# Changes to an antibody Fv against a Bacillales NIPSNAP domain-containing protein

The starting design is an antibody Fv that sits across helices and strands of its target, a NIPSNAP domain-containing protein from Bacillales. Nothing here has been assayed: the structures and all effects on binding are model predictions.

Target (possibly one domain of the protein): MIYRRKMYRVSPRIIDDFNLHFNQTLLPTQLKYGSRLVGRWMTTHADGEVEVFAIWEYDSFEEYERIEANVRGDEAHVKRVQDWYGKWGGRENLKEHFYHIDQDFIDTTVT

Starting design: VH: QVQLVQSGAEVKKPGASVKVSCKASGYRFTGRFVNWMRQAPGQGLEWMGWIGPNSDYHTYADKFQGRVTFTLDTSISTAYMELSRLRSDDTAVYYCARYRVRNISESAYWGQGTLVTVSS VL: DVVMTQSPLSLPVTLGQPASISCRSSQSQYNDYLGWGIHWYLQKPGQSPQLLIYLGFFQASGVPDRFSGSGSGTDFTLKISRVEAEDVGVYYCMQDLVPPLTFGQGTKLEIK

A model of the two together, with the target as the first chain:
Amino acid sequence: MIYRRKMYRVSPRIIDDFNLHFNQTLLPTQLKYGSRLVGRWMTTHADGEVEVFAIWEYDSFEEYERIEANVRGDEAHVKRVQDWYGKWGGRENLKEHFYHIDQDFIDTTVT
Amino acid sequence: QVQLVQSGAEVKKPGASVKVSCKASGYRFTGRFVNWMRQAPGQGLEWMGWIGPNSDYHTYADKFQGRVTFTLDTSISTAYMELSRLRSDDTAVYYCARYRVRNISESAYWGQGTLVTVSS
Amino acid sequence: DVVMTQSPLSLPVTLGQPASISCRSSQSQYNDYLGWGIHWYLQKPGQSPQLLIYLGFFQASGVPDRFSGSGSGTDFTLKISRVEAEDVGVYYCMQDLVPPLTFGQGTKLEIK
Repeated sequence: MIYRRKMYRVSPRIIDDFNLHFNQTLLPTQLKYGSRLVGRWMTTHADGEVEVFAIWEYDSFEEYERIEANVRGDEAHVKRVQDWYGKWGGRENLKEHFYHIDQDFIDTTVT
Repeated sequence: QVQLVQSGAEVKKPGASVKVSCKASGYRFTGRFVNWMRQAPGQGLEWMGWIGPNSDYHTYADKFQGRVTFTLDTSISTAYMELSRLRSDDTAVYYCARYRVRNISESAYWGQGTLVTVSS
Repeated sequence: DVVMTQSPLSLPVTLGQPASISCRSSQSQYNDYLGWGIHWYLQKPGQSPQLLIYLGFFQASGVPDRFSGSGSGTDFTLKISRVEAEDVGVYYCMQDLVPPLTFGQGTKLEIK
């Protein structure tokens, strides 16, 4: 059992559409190939930037790798993601709204 | 801040083995992948493989399969790379690096490098 | 293995002038994260490599704004808007989407 934490720092202008994109496009494809979402949360900082993070659960790192390969190979999903990028003027223009992107694998402390 | 401190330079004869250590200081080492790279004199960077996170999971690049072993001692926040059956073309600076898995984050940490010289 | 091909391999530049380094991958670097599975490193003389740009266009922490990344699919570019003396070294692109992790050959940037 392993846990992946995904983290973003984004502009307030994109957060509503980003959350919609997650719920309608990203999440369904992850679930289709076997990812399990523990939760996804956000908070707004004093400077107006929005922090978003999610925790995913996998049986093993090999299973995570297999799922990611399947997601990347899903051409319909890839097209839906590319269409979303196009809505915001393409991947390079999106970087003005995504200030920080990170992930790591984390340990549970619950026994 | 995470710092990676590697063991000192080594001179080896062909056929010997070398074990390079990579100690993390700062926060906990667990839950992290450690990558190993090398750089022969005047040459580019070559990935040797990775180990982690804090598991039996490791991958060796095909070129090193059968000669390299990665280990992790989380109790002292230290990763090890052992390369056996050394030959003169293994002369290189060996680097450990920690970055957040696959999709690198805004921060990546590299050790200072360990020169391994293989000569008769 | 994914082959990363850099050009030029040697790049003499006048101080204060722009510089541009290309990197081509043998297969698409698409990932489902924002960005691409390609990263840029600088190795200054006598130092370890340091991350400049991650996911094709995000600046690493502490990297000056004069460094930028662009590109898509298989073709990526690192740009330096105004070269400074401290920018001397060897630049590498690297992909981590498909193991094994692979580096470009390096581009040696020198001041004329």

H: and L: mark the binder's heavy and light chains, and target residues have no prefix. Numbering is sequential along each chain rather than by an antibody scheme.

On the heavy side, H:Phe33, H:Trp50 and H:Tyr57 gather around Phe61, while H:Arg102 forms a salt bridge with Glu65. On the light side, CDR-L1 and CDR-L2 cover a hydrophobic patch of Tyr85, Leu94, Phe98 and Ile101, along with neighbouring Arg91 and Lys95. Each trial changes the baseline, meaning the best design so far, and is compared with it.

## Trial 1: L:Tyr54Ala

L:Tyr54Ala comes out far behind in the prediction and is dropped. This framework tyrosine only grazes His100 and Ile101, yet the alanine variant cannot be placed reliably on the target. Such light contact does not explain the loss; the ring may support the surrounding binder loops.

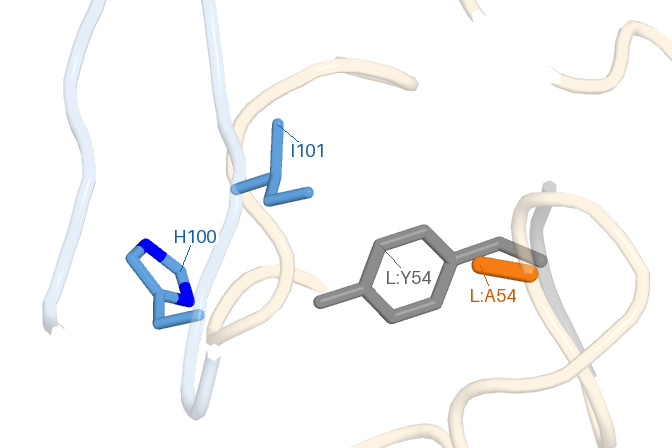
L:Tyr54Ala overlaid on the baseline pose near His100 and Ile101, with the old side chain gray, the new one orange and target residues blue. In every panel, a dashed line is a polar contact in that particular model; some don't hold up in repeat predictions, and the text doesn't count them.

## Trial 2: H:Gly52Tyr

H:Gly52Tyr outperforms the baseline in silico and is carried forward. The CDR-H2 glycine has no lasting target contact, whereas tyrosine rests against Phe61, plausibly filling out the aromatic cluster there. Elsewhere, H:Asn103 gains contact with Gln103, L:Tyr30 with Arg72 and L:Asp32 with His77, so the benefit may extend beyond one ring.

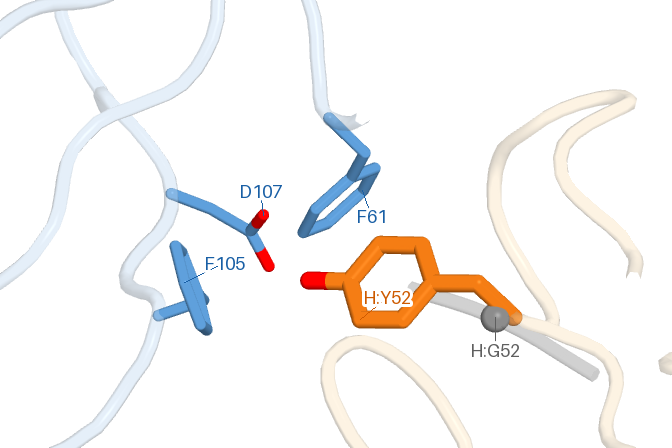
H:Gly52Tyr with target residues Phe61, Phe105 and Asp107.

## Trial 3: H:Arg102Tyr and L:Tyr33Arg

With H:Arg102Tyr and L:Tyr33Arg together, computed binding goes down sharply, and neither is kept. In the baseline, H:Arg102 of CDR-H3 lies against Tyr64, close to the like charge of Arg72, and L:Tyr33 of CDR-L1 leans on Lys6. The variant has no dependable pose. An arginine beside Lys6 could be repelled, but the trial does not separate the two changes.

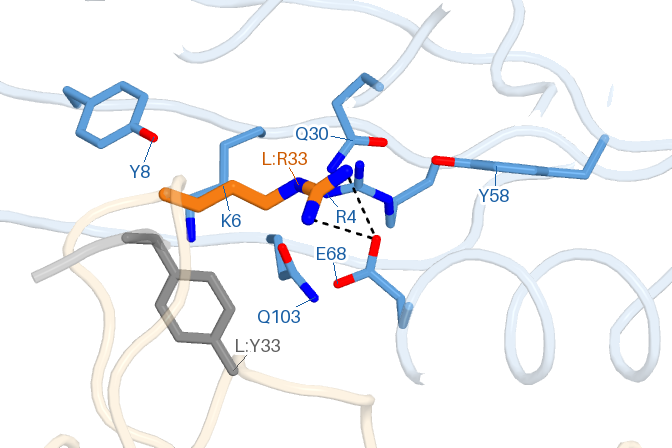
L:Tyr33Arg with target residues including Lys6, Tyr8 and Glu68.

## Trial 4: L:Trp36Tyr

L:Trp36Tyr makes a much poorer predicted binder, so tryptophan stays. Its indole, in CDR-L1, lies against Arg91, while with tyrosine the Fv's placement becomes uncertain. Broad aromatic faces pair well with arginine, and the smaller ring may cover Arg91 or brace the loop less well.

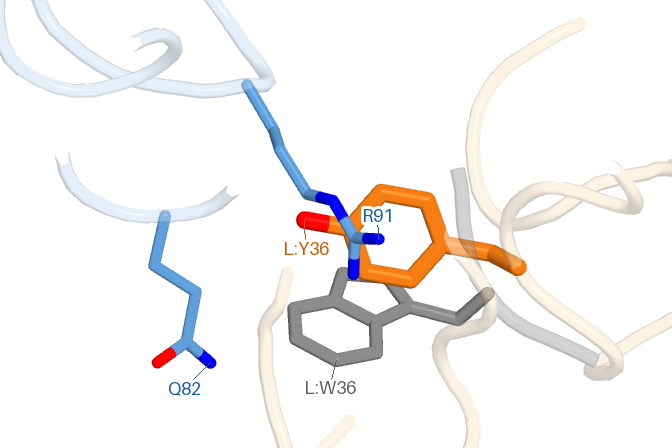
L:Trp36Tyr overlaid on the baseline pose, with Gln82 and Arg91.

## Trial 5: L:Leu34Tyr

The predicted effect of L:Leu34Tyr is strongly negative, and the baseline stands. This CDR-L1 leucine nestles among Tyr85, Arg91, Leu94, Phe98 and Ile101, with a backbone hydrogen bond to Tyr85. No clear binding arrangement emerges for tyrosine, which is probably too long, and too polar at its tip, for this pocket.

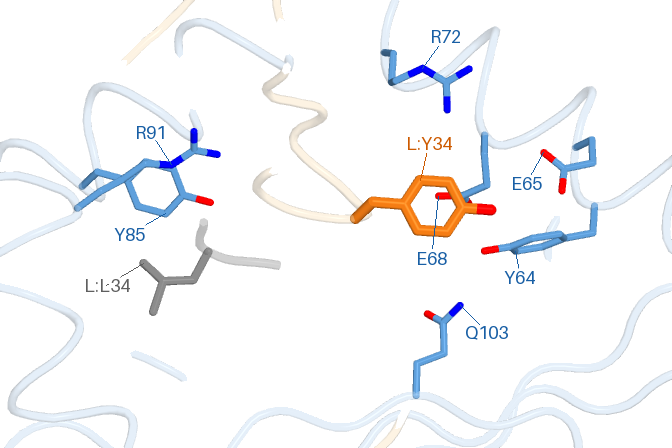
L:Leu34Tyr overlaid on the baseline pose, with target residues including Tyr64, Glu68, Tyr85 and Arg91.

## Trial 6: L:Tyr30Phe and L:Leu97Val

L:Tyr30Phe with L:Leu97Val leaves computed binding about level, and the pair is not adopted. In CDR-L1, phenylalanine keeps the tyrosine's contacts with Arg72, Val78 and Val81. In CDR-L3, valine still touches Arg72 and adds a backbone hydrogen bond to it. H:Arg102 gains a salt bridge with Glu65, but L:Asn31 loses its backbone hydrogen bond to Arg91 and L:Asp32 leaves His77. These gains and losses may cancel.

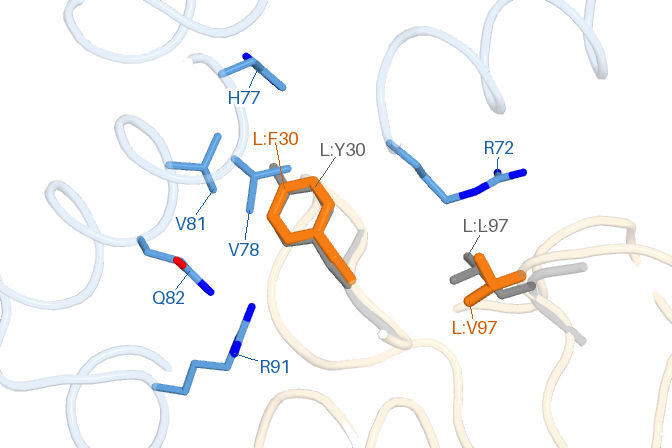
L:Tyr30Phe and L:Leu97Val with target residues including Arg72, Val78 and Val81.

## Trial 7: L:Phe58Glu

L:Phe58Glu underperforms by a wide margin in silico and is discarded. The CDR-L2 phenylalanine sits against Lys95 and Ile101; the glutamate variant finds no convincing position. Although glutamate could in principle pair with lysine, this site seems to need nonpolar cover for Ile101 and the hydrocarbon stem of Lys95.

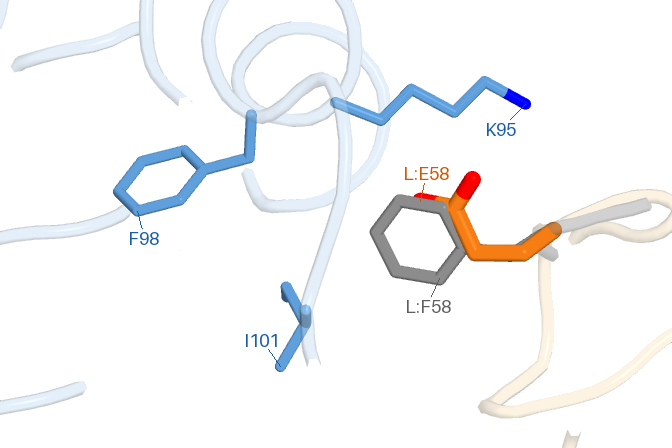
L:Phe58Glu overlaid on the baseline pose, with Lys95, Phe98 and Ile101.

## Trial 8: H:Arg32Asp and H:Arg100His

Combining H:Arg32Asp and H:Arg100His puts the design far behind in the prediction, so both arginines remain. H:Arg32 in CDR-H1 forms a salt bridge with Asp104, and H:Arg100 in CDR-H3 bridges to Asp102 and Asp104. Without them, the pose is unresolved. Aspartate reverses one charge and histidine largely removes the other, which likely spoils the match with this acidic strand, though each change's share is unknown.

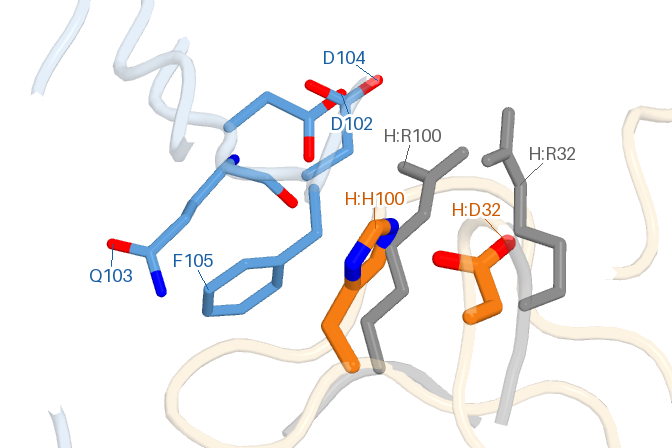
H:Arg32Asp and H:Arg100His with Asp102, Gln103, Asp104 and Phe105.

## Trial 9: H:Glu106Asn

Computed binding goes up with H:Glu106Asn, which joins the baseline. The CDR-H3 glutamate only brushes His100, whereas asparagine settles against it. H:Ile104 gains contact with Ile101 and Asp102, and H:Arg102 bridges to Glu65. Some contacts lapse, including H:Asn103 with Gln103 and L:Leu34 with Ile101. A shorter, neutral side chain may let the loop lie closer to the acidic strand.

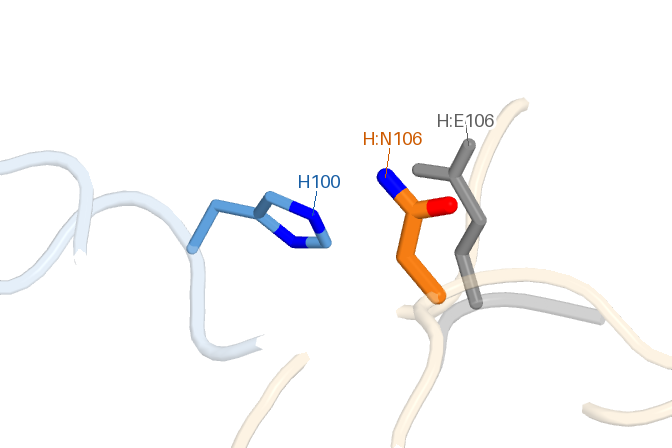
H:Glu106Asn with target residue His100.

## Trial 10: H:Arg28Met and L:Tyr54Phe

H:Arg28Met plus L:Tyr54Phe gives a poorer predicted binder, and the baseline is unchanged. In CDR-H1, methionine gives up the arginine's salt bridge with Asp107 and finds no stable partner. L:Tyr54 by now hydrogen-bonds to His100, while phenylalanine, lacking the hydroxyl, merely skims Ile101. Other light-chain contacts with Glu68, Glu92 and Ile101 also disappear. Either change, or both, could account for the decline.

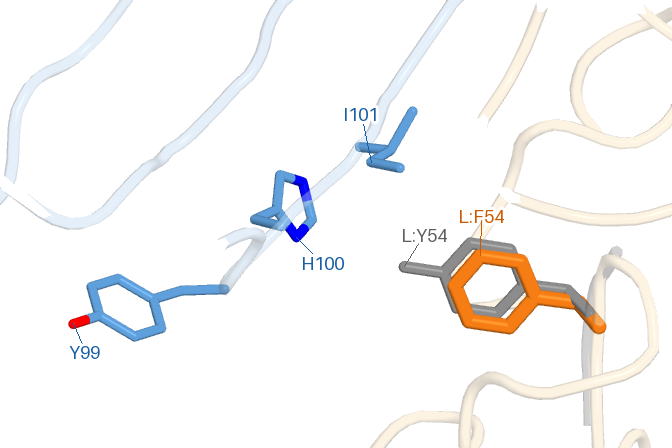
L:Tyr54Phe with Tyr99, His100 and Ile101.

## Trial 11: L:Asp32Leu

L:Asp32Leu has a large negative predicted effect and is set aside. The CDR-L1 aspartate touches Leu26 and hydrogen-bonds to His77. Leucine instead lies against Val71, Arg72 and His77, with a backbone hydrogen bond to Tyr85. Its neighbours rearrange too, with L:Leu34 trading packing against Arg91 for Ile101. The new contacts apparently cannot replace the polar link to His77.

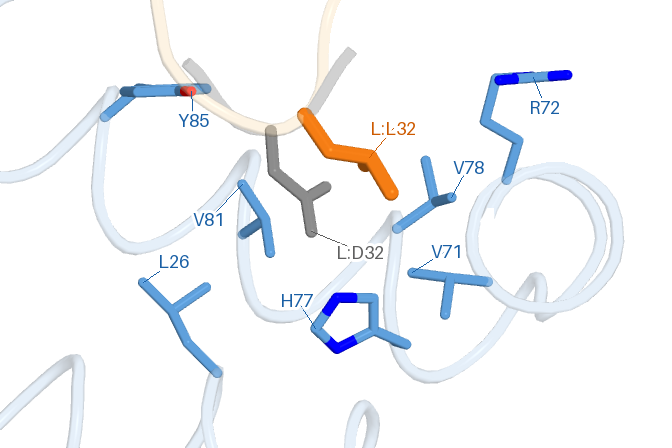
L:Asp32Leu with target residues including Leu26, Val71, Arg72 and His77.

## Trial 12: H:Arg102Glu

H:Arg102Glu sends computed binding steeply down and is not retained. Arginine bridges to Glu65 and touches Phe105. Glutamate keeps the backbone hydrogen bond to Gln103 but shifts onto Tyr64, and H:Ile104 loses its packing along Ile101, Asp102 and Gln103. Repulsion from Glu65 plausibly unsettles CDR-H3.

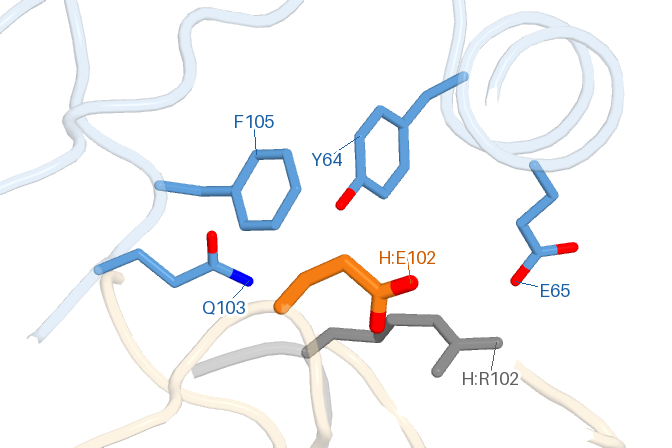
H:Arg102Glu with Tyr64, Glu65, Gln103 and Phe105.

## Trial 13: H:Arg102Phe and L:Tyr33Asp

H:Arg102Phe with L:Tyr33Asp comes out ahead in the prediction, and both enter the baseline. Phenylalanine forfeits the salt bridge but fits among Phe61, Tyr64, Glu65 and Phe105, keeping the backbone hydrogen bond to Gln103. Where L:Tyr33 touches Lys6 and hydrogen-bonds to Glu68, aspartate forms a salt bridge with Lys6, hydrogen-bonds to Tyr8 and contacts Ile101.

Neither change is tested alone. Trial 3 also puts an aromatic ring in place of H:Arg102, so the opposite outcomes may reflect the charge facing Lys6, although the extra hydroxyl of H:Tyr102 could matter too.

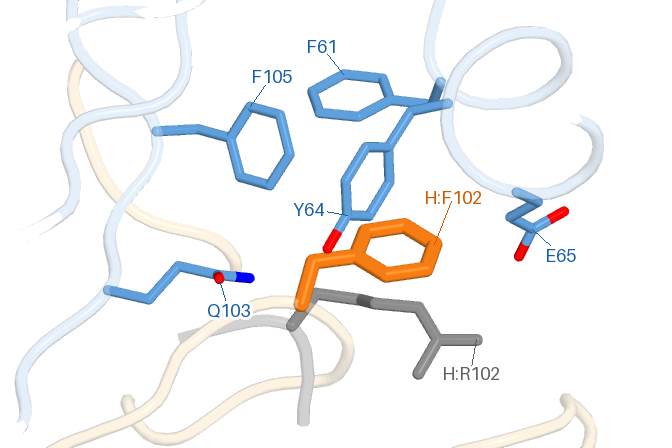
H:Arg102Phe with Phe61, Tyr64, Glu65, Gln103 and Phe105.

## Trial 14: L:Pro99Leu

The predicted effect of L:Pro99Leu is roughly neutral, so proline stays. Either residue at this CDR-L3 position hardly reaches Glu65. Elsewhere, H:Tyr57 gains a hydrogen bond to Glu62 and H:Arg100 a salt bridge with Asp104, perhaps offset by H:Phe102 losing Phe61 and Phe105.

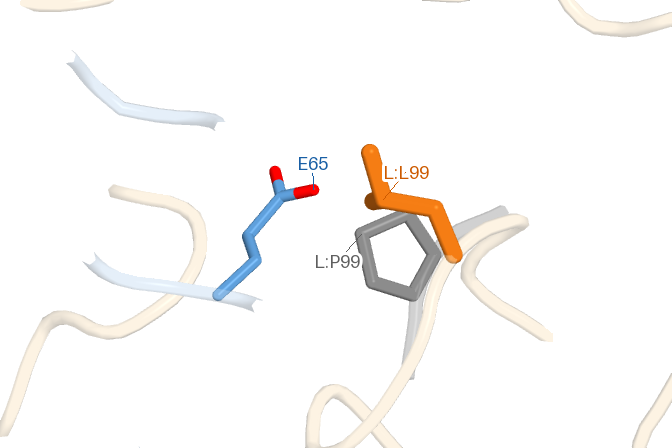
L:Pro99Leu with target residue Glu65.

## The design with H:Gly52Tyr, H:Arg102Phe, H:Glu106Asn and L:Tyr33Asp

The best design overall is the one from trial 13. It far outperforms the start in silico, and its interface is predicted with confidence.

Final design: VH: QVQLVQSGAEVKKPGASVKVSCKASGYRFTGRFVNWMRQAPGQGLEWMGWIYPNSDYHTYADKFQGRVTFTLDTSISTAYMELSRLRSDDTAVYYCARYRVFNISNSAYWGQGTLVTVSS VL: DVVMTQSPLSLPVTLGQPASISCRSSQSQYNDDLGWGIHWYLQKPGQSPQLLIYLGFFQASGVPDRFSGSGSGTDFTLKISRVEAEDVGVYYCMQDLVPPLTFGQGTKLEIK

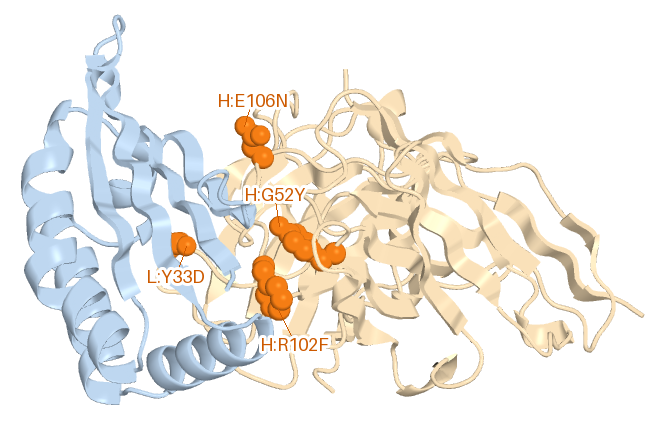
The whole final complex, with the target pale blue, the binder pale orange and side chains that differ from the start as orange spheres.

## What this target wants from a binder

On the heavy side, the predictions favor aromatic rings around Phe61: H:Phe33, H:Tyr52, H:Tyr57 and, as part of a paired change, H:Phe102. Near the acidic Asp102, Asp104 and Asp107, they favor keeping H:Arg28, H:Arg32 and H:Arg100, though that evidence also comes from paired changes. Neutral H:Asn106 suits His100, with H:Ile104 lying along the same strand.

On the light side, they favor a compact hydrophobic L:Leu34 in the pocket, the broad ring of L:Trp36 on Arg91, nonpolar L:Phe58 over Lys95 and Ile101, and the framework L:Tyr54 beside His100. Short acidic side chains appear to suit the polar sites, with L:Asp32 at His77 and L:Asp33 at Lys6.

The predictions argue against placing an acid beside Glu65 or on the hydrophobic patch, shrinking L:Trp36 or L:Tyr54, enlarging L:Leu34, making L:Asp32 hydrophobic and, more tentatively, facing Lys6 with a positive charge.